Substitutions in a nanobody designed against a Vibrio HemN C-terminal domain-containing protein

We began with a 124-residue nanobody set against a HemN C-terminal domain-containing protein from Vibrio, possibly a single domain of it. Every structure and outcome here was computed, with effects on binding inferred from models of the complex rather than measured.

Target sequence: MQSNLCLQLHSSLHMDSLTLLRYLTLQPMGICHFAEIQSSITDYLSHPIDKVLNTLQSSDCIHLKENRIALTDFGLDFVEMNNYT

Starting nanobody: EVQLVESGGGLVQPGGSLRLSCAASGREERINAMGWYRQAPGKGRELVAGIRLRRDTAGYADSVKGRFTISRDNAKNTLYLQMNSLRPEDTAVYYCAFFDYYRPRYGGTFEEYWGQGTLVTVSS

In silico complex, binder last:
């Protein structure tokens, strides 16, 4: 059983995390600019987008660098495990 | 460590074509994505096209869809960008990038490998 630090969260932050990660799966290489994701998904989150991003980064599900957000293979594995929920 | 060398840039007229190449060398790495970025003078670096190896799927920025094609050869050590119907706004330094975005805190690393860039100028 792998460590699930990414998703040891209460249910609403868990759902926001999946929302953000699923958006990234639709982007080329799983990479997009922060402004694009902020404008596209903020209205669909229960938590502030910065909190969701920080949670995902600290859990190694995304990588943040120079206003880019990249879905890691660990984050992609998590999305794939949860695609039938 | 991976070293990337781009080639194929140059001066071309609008409507023309160029093919960029990115040769990779160095030690074996866990690479999960490869892509082309560009940076025009006074602007930020933007994604042009990329391949995610796990799903072997190509994706493109809206501005280049239908005109550019990303591919790699069977040896998997060279990445290509075929650029057709070039426009003046495509003028930029083009960078090749290889990514290891697995999991840095649990035995992996976040590694980004960038080439030094190749200039593409589209002008009459």
């Amino acid at each position: 059983m792998q460590s699930n630090l990414c998703l040891q969260l209460h249910s609403s932050l868990h759902m926001d995390s999946l929302t953000l990660l699923r958006y990234l799966t639709l982007q080329p290489m799983g990479i997009c600019h922060f402004a694009e994701i902020q404008s596209s998904i903020t209205d669909y989150l229960s938590h502030p987008i910065d909190k969701v991003l920080n949670t995902l980064q600290s859990s190694d599900c995304i990588h943040l660098k120079e206003n880019r957000i990249a879905l890691t293979d660990f984050g992609l594995d998590f999305v794939e495990m949860n695609n039938y929920t | 460590e991976v070293q990337l060398v781009e080639s194929g840039g140059g001066l071309v007229q609008p409507g023309g074509s160029l093919r960029l190449s990115c040769a990779a060398s160095g030690r074996e790495e866990r690479i999960n994505a490869m892509g082309w970025y560009r940076q025009a003078p006074g602007k930020g670096r933007e994604l042009v096209a990329g391949i995610r190896l796990r799903r072997d799927t190509a994706g493109y920025a809206d501005s280049v869809k239908g005109r550019f094609t990303i591919s790699r050869d069977n040896a998997k050590n060279t990445l290509y960008l075929q650029m057709n119907s070039l426009r003046p706004e495509d003028t930029a330094v083009y960078y090749c990038a290889f990514f290891d975005y697995y999991r840095p805190r649990y035995g992996g690393t976040f590694e980004e490998y960038w080439g030094q860039g190749t200039l593409v100028t589209v002008s009459s």

Residues are numbered sequentially along each chain, not by an antibody scheme. In the starting model, the nanobody's Ala33, Tyr37, Leu47 and Phe99 gathered around Met29, on a target loop. From CDR2, Arg52, Arg54 and Arg55 formed salt bridges with the target's helical Asp73, Asp77 and Glu80, respectively. CDR3 laid Tyr101 and Phe110 against the target's strands near His63, while its Arg105 paired with target Asp60 and its Glu112 with target Lys65 and Arg68. This design was the first lead, and each variant was built from the current lead and compared with it.

1. F110Q, in CDR3, was predicted to diminish binding. Phe110 had rested against the target's His63 and Thr72, and with glutamine there the nanobody could not be placed reliably. A flexible, polar amide was probably a poor substitute for a broad aromatic face.

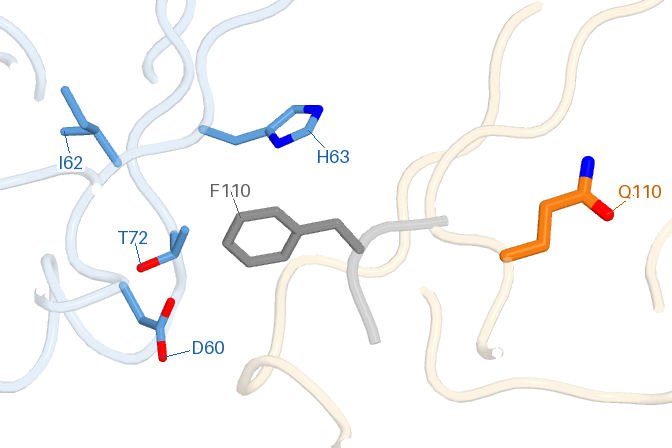
F110Q near target Asp60, Ile62, His63 and Thr72, with the variant laid onto the earlier pose, the old side chain gray, the new one orange and target residues blue. These views use one predicted model apiece and draw its polar contacts as dashes; only those that persist from model to model count as bonds in the text.

2. R52P in CDR2, together with F99P, Y106F and F110W in CDR3, was strongly disfavored by the calculation. No dependable binding mode emerged. Arg52, Phe99 and Phe110 had all engaged the target, whereas Tyr106 had only grazed its Asp60. Two prolines could have distorted the backbone, but no single substitution could be blamed.

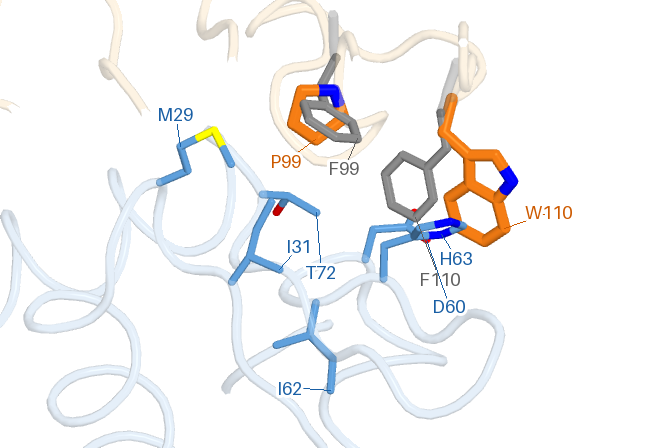
F110W and F99P, with the variant laid onto the earlier pose, near target Met29, Ile31, His63 and Thr72.

3. With R52N alone, the nanobody was predicted to bind worse. Besides pairing with target Asp73, Arg52 had hydrogen-bonded to the backbone of Met29 and Leu71 and leaned on Leu76. The variant's placement was uncertain. Short, polar asparagine may have given up those contacts while offering little nonpolar surface in return.

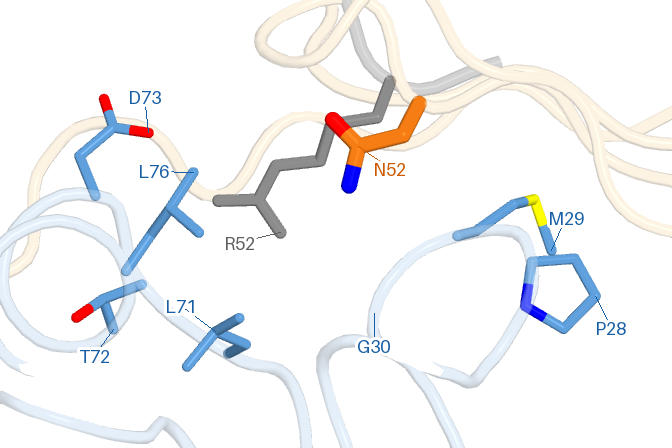
R52N beside target Met29, Gly30, Leu71, Asp73 and Leu76.

4. The calculation disfavored Y101P, in CDR3. The tyrosine had covered the target's Ile31, His63, Ala70 and Thr72, and the proline variant gave no trustworthy complex. Proline removes the large aromatic ring and restricts the backbone, and either change could have mattered.

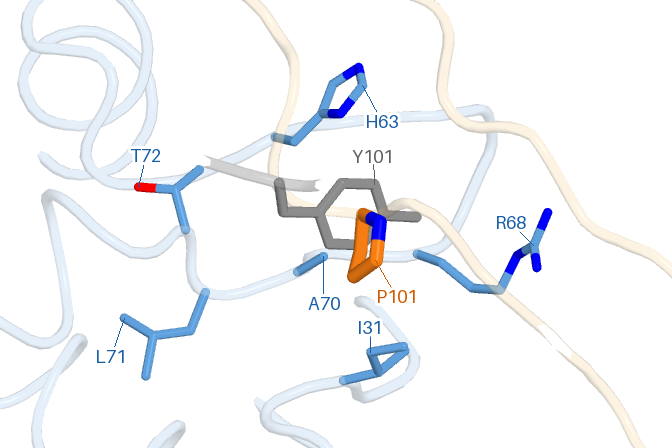
Y101P with target Ile31, His63, Ala70 and Thr72.

5. R105T, also in CDR3, left predicted binding about the same and was not kept. Arg105 had formed a salt bridge with target Asp60 and hydrogen bonds with Ser58 and Asp60; threonine made no lasting contact. Meanwhile, the nanobody's Arg54 gained contacts with target Asp73 and Leu76. Either these compensated, or the original salt bridge had contributed little.

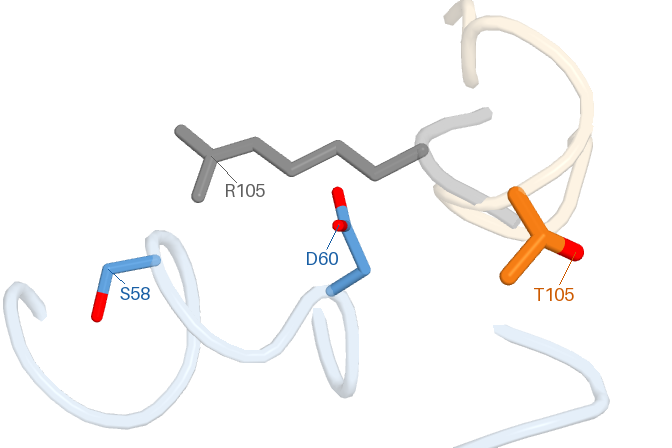
R105T next to target Ser58 and Asp60.

6. A variant combining G35L in CDR1, R52K in CDR2, and R103Y and E112Q in CDR3 was predicted to bind far worse. Its position on the target was unresolved. Leucine added bulk close to target Met29, lysine kept arginine's charge with fewer hydrogen-bond donors, and tyrosine replaced a side chain lying against target Asp60 and Phe74. Glutamine removed the charge that had paired with target Lys65 and Arg68. Any of these could have contributed.

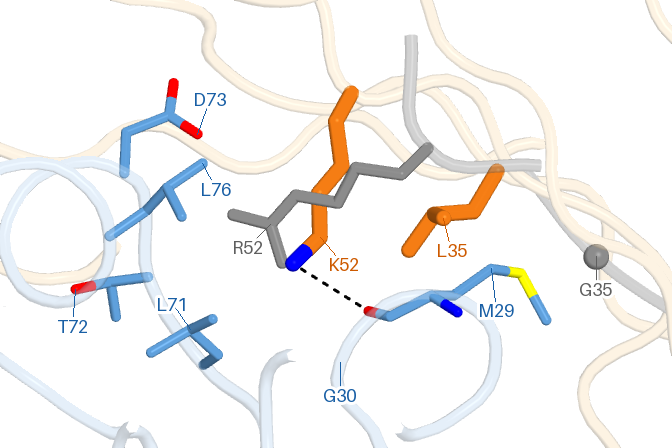
R52K and G35L near target Met29, Gly30, Leu71 and Asp73.

7. Y102N, in CDR3, was predicted to boost binding and became the current lead. The tyrosine had lain against target Asp73, whereas Asn102 used its backbone to hydrogen-bond to target His63. The nanobody's Phe110 also reached target Arg68, although its Phe99 lost contact with target Ile31 and its Arg105 stopped packing against Asp60. The smaller residue may have let CDR3 settle more closely along the target's strands.

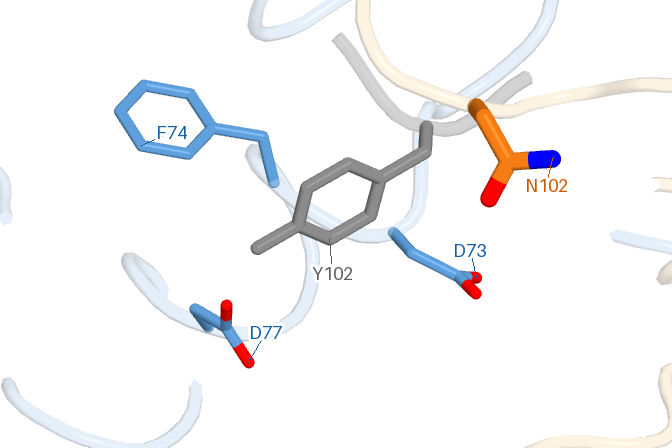
Y102N beside target Asp73, Phe74 and Asp77.

8. R54I and G59F in CDR2, with P104N and F110S in CDR3, were predicted to diminish binding. Phe59 added contacts along the target loop from Gln27 to Met29. However, Ile54 merely touched target Asp73, giving up salt bridges to Asp77 and Glu80, and Asn104 kept little of the proline's contact. Ser110 left the target's His63, Lys65, Arg68 and Ala70 without the ring that had covered them. The losses apparently outweighed the new packing, though their shares could not be separated.

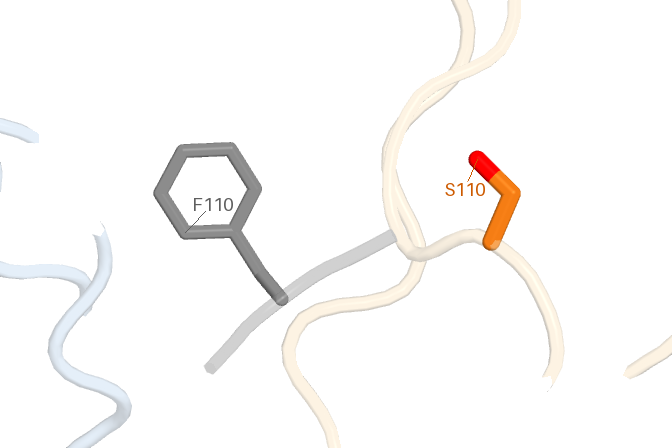
F110S, with the old binder laid onto the new pose and no target residue close enough to be drawn.

9. The calculation strongly disfavored N32H in CDR1, R54N in CDR2, and F99V and F110D in CDR3, made together. No convincing complex was found. In the current lead, Asn32 and Arg54 had engaged the target's acidic helix, Phe99 its Met29, and Phe110 its strands. Losing two aromatic rings and a positive charge at once plausibly removed too much support.

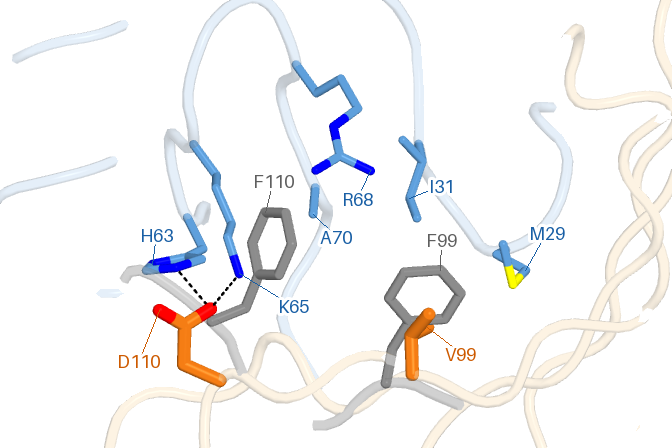
F110D and F99V near target Met29, Ile31, His63, Lys65, Arg68 and Ala70.

10. M34K, in CDR1, made essentially no difference to predicted binding, so the current lead stayed. Both side chains only brushed target Met29. Other contacts were traded: the nanobody's Tyr101, for example, gained a hydrogen bond to the Met29 backbone as its Arg52 lost one. Position 34 usually faces the nanobody core, so this result gave little assurance that lysine would suit the fold.

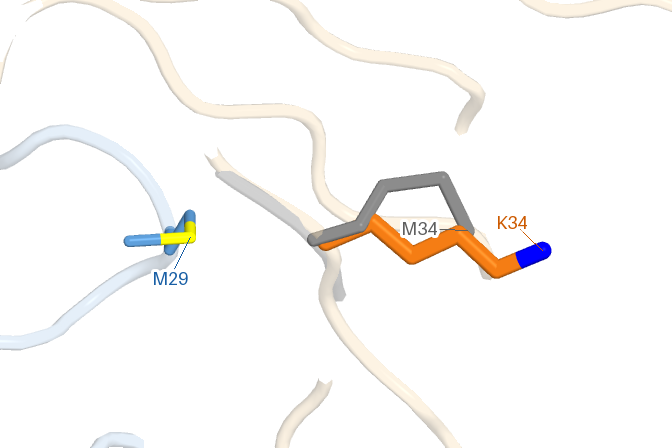
M34K near target Met29.

11. The Y101H variant, altered in CDR3, was predicted to bind worse. Histidine still met target Ile31 and Ala70, as tyrosine had, so the direct contacts did not explain the result. Elsewhere, the nanobody's Phe110 lost target Arg68 and its Arg55 lost Leu76, while its Phe99 regained Ile31. The smaller, more polar ring may have filled the site less well.

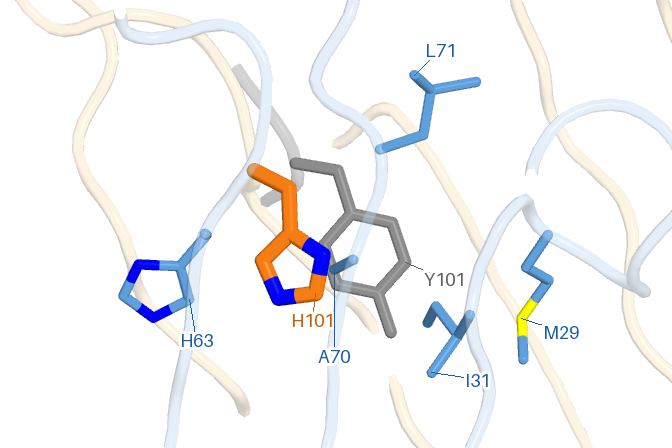
Y101H with target Met29, Ile31, His63, Ala70 and Leu71.

12. G107R, in CDR3, was favored by the calculation and was carried forward. Neither glycine nor arginine made a persistent target contact. Instead, the nanobody's Thr109 gained hydrogen bonds to target His63 and Leu64, and its Tyr101 gained one to the backbone of target Met29. Hydrogen bonds from Arg52 to that backbone and from Asn102 to His63 disappeared. The benefit was probably indirect, perhaps because replacing a flexible glycine changed the loop's preferred shape.

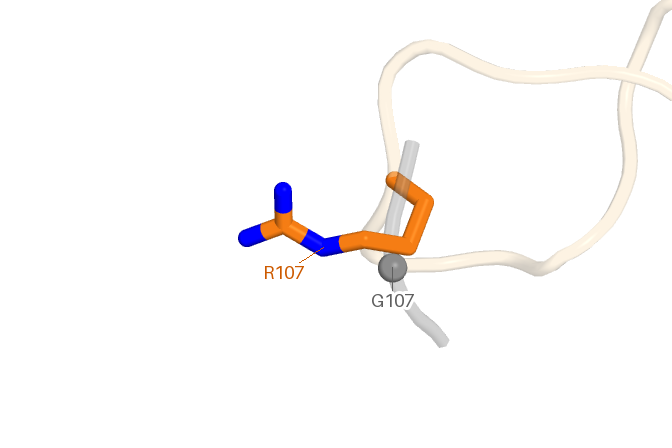
G107R, with no target residue close enough to be drawn.

13. Predicted binding was roughly unchanged by R52I, in CDR2, and the current lead was retained. Isoleucine gave up the salt bridge to target Asp73 and the hydrogen bond to Leu71, settling instead against Thr25, Met29 and Gly30. The nanobody's Ile51 formed a backbone-to-backbone hydrogen bond with target Pro28, and its Arg54 took over the pairing with Asp73. Arginine was therefore replaceable in this background, apparently because isoleucine offered packing that the asparagine tried earlier could not.

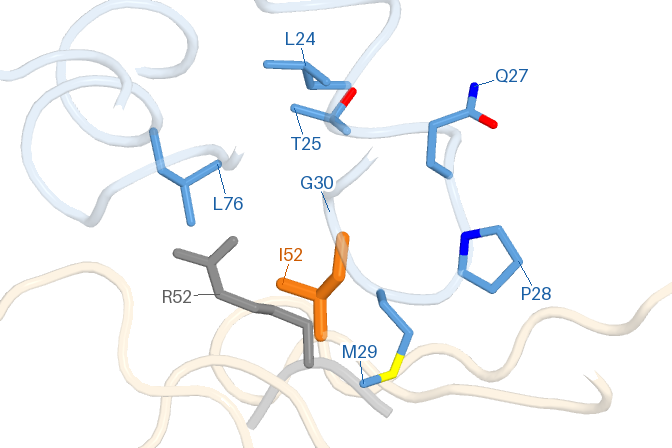
R52I among target Thr25, Pro28, Met29, Gly30 and Leu76.

14. N32T in CDR1, R52I and T57I in CDR2, and T109G in CDR3 were together predicted to boost binding, and all four entered the current lead. Ile52 again met target Thr25, Met29 and Gly30, with Ile51 bonding to the backbone of target Pro28, and the nanobody's Arg55 now also reached Thr25. Thr32 lost asparagine's hydrogen bond to target Asp73, and Ile57 made no regular contact. Gly109 kept the backbone hydrogen bond to target His63 but not the bond to Leu64. Since R52I alone had been neutral, the gain seemed to need at least one of its companions, though the contacts did not reveal which.

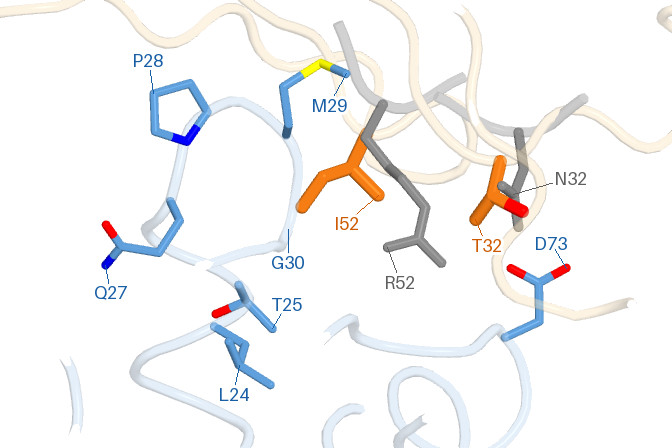
R52I and N32T near target Thr25, Pro28, Met29, Gly30 and Asp73.

15. A33G, in CDR1, was predicted to diminish binding sharply. Alanine had touched target Met29, and without its methyl group the nanobody had no well-defined placement. Glycine may have opened a gap beside the methionine, loosened the backbone, or both.

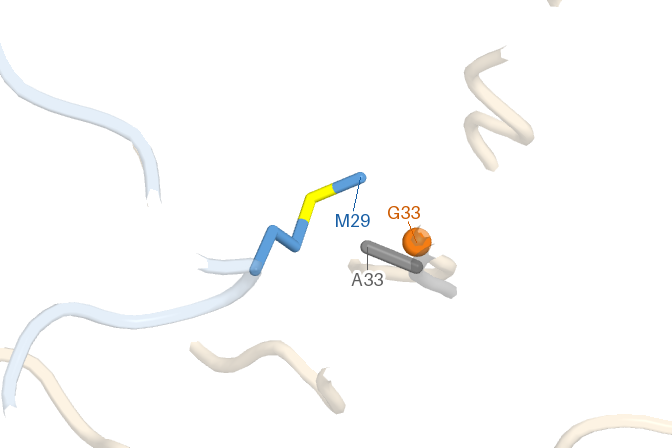
A33G beside target Met29.

16. With Y101L, in CDR3, the nanobody was predicted to bind worse. Tyr101 had contacted target Met29, Ile31, Ala70 and Leu71, with hydrogen bonds to the Met29 backbone and, through its own backbone, to His63. Leucine met only Gly30 and Ala70, and the nanobody's Gly109 also lost its bond to target His63. Hydrophobicity alone seemed unable to replace tyrosine's reach and hydrogen bonding.

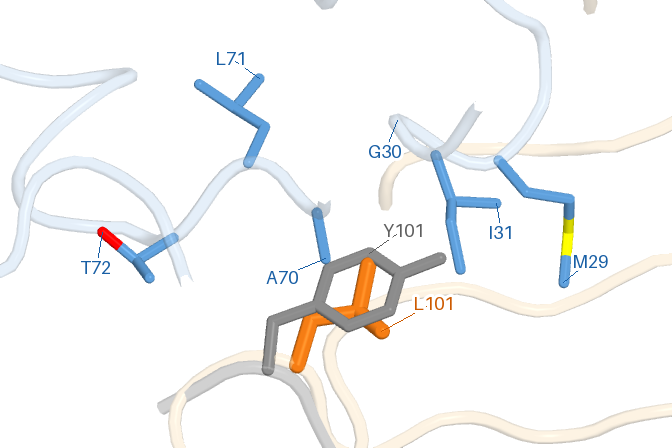
Y101L with target Met29, Gly30, Ile31, Ala70 and Leu71.

The best design overall was variant 14, carrying N32T, R52I, T57I, Y102N, G107R and T109G. It was predicted to bind far better than the starting nanobody, and its interface was modelled with confidence.

Final nanobody: EVQLVESGGGLVQPGGSLRLSCAASGREERITAMGWYRQAPGKGRELVAGIILRRDIAGYADSVKGRFTISRDNAKNTLYLQMNSLRPEDTAVYYCAFFDYNRPRYRGGFEEYWGQGTLVTVSS

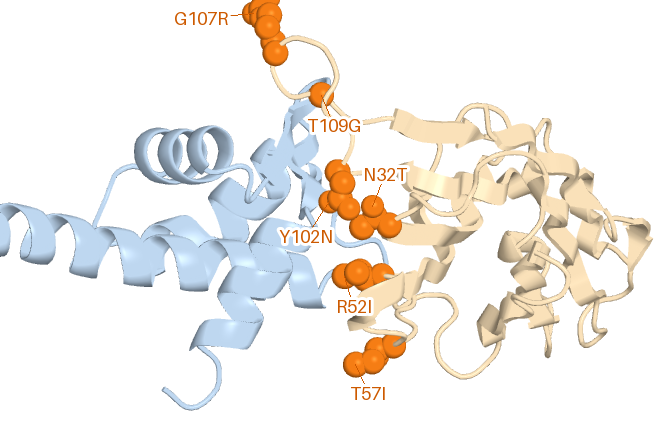
The whole final complex, with the target pale blue, the binder pale orange and side chains that differ from the start as orange spheres.

Taken together, the predictions favored close nonpolar packing around the target's Met29, supplied by the nanobody's Ala33, Tyr37, Ile52 and Phe99. Position 52 accepted arginine or, in the later designs, isoleucine. Along the target's strands, the calculation preferred tyrosine at binder position 101 and phenylalanine at 110, supported by CDR3 backbone hydrogen bonds to target His63 and Lys65. It also favored Asn102, which finally hydrogen-bonded to target Asp73, and Arg107, which appeared to act indirectly.

Complementary charges flanked this packing, with the binder's Arg54 facing target Asp77 and Glu80 and its Glu112 facing target Lys65 and Arg68. Neither was tested alone, and the salt bridge from binder position 105 appeared dispensable. The predictions argued most clearly against glycine at binder position 33, asparagine at 52, proline, histidine or leucine at 101, and a polar side chain in place of the ring at 110.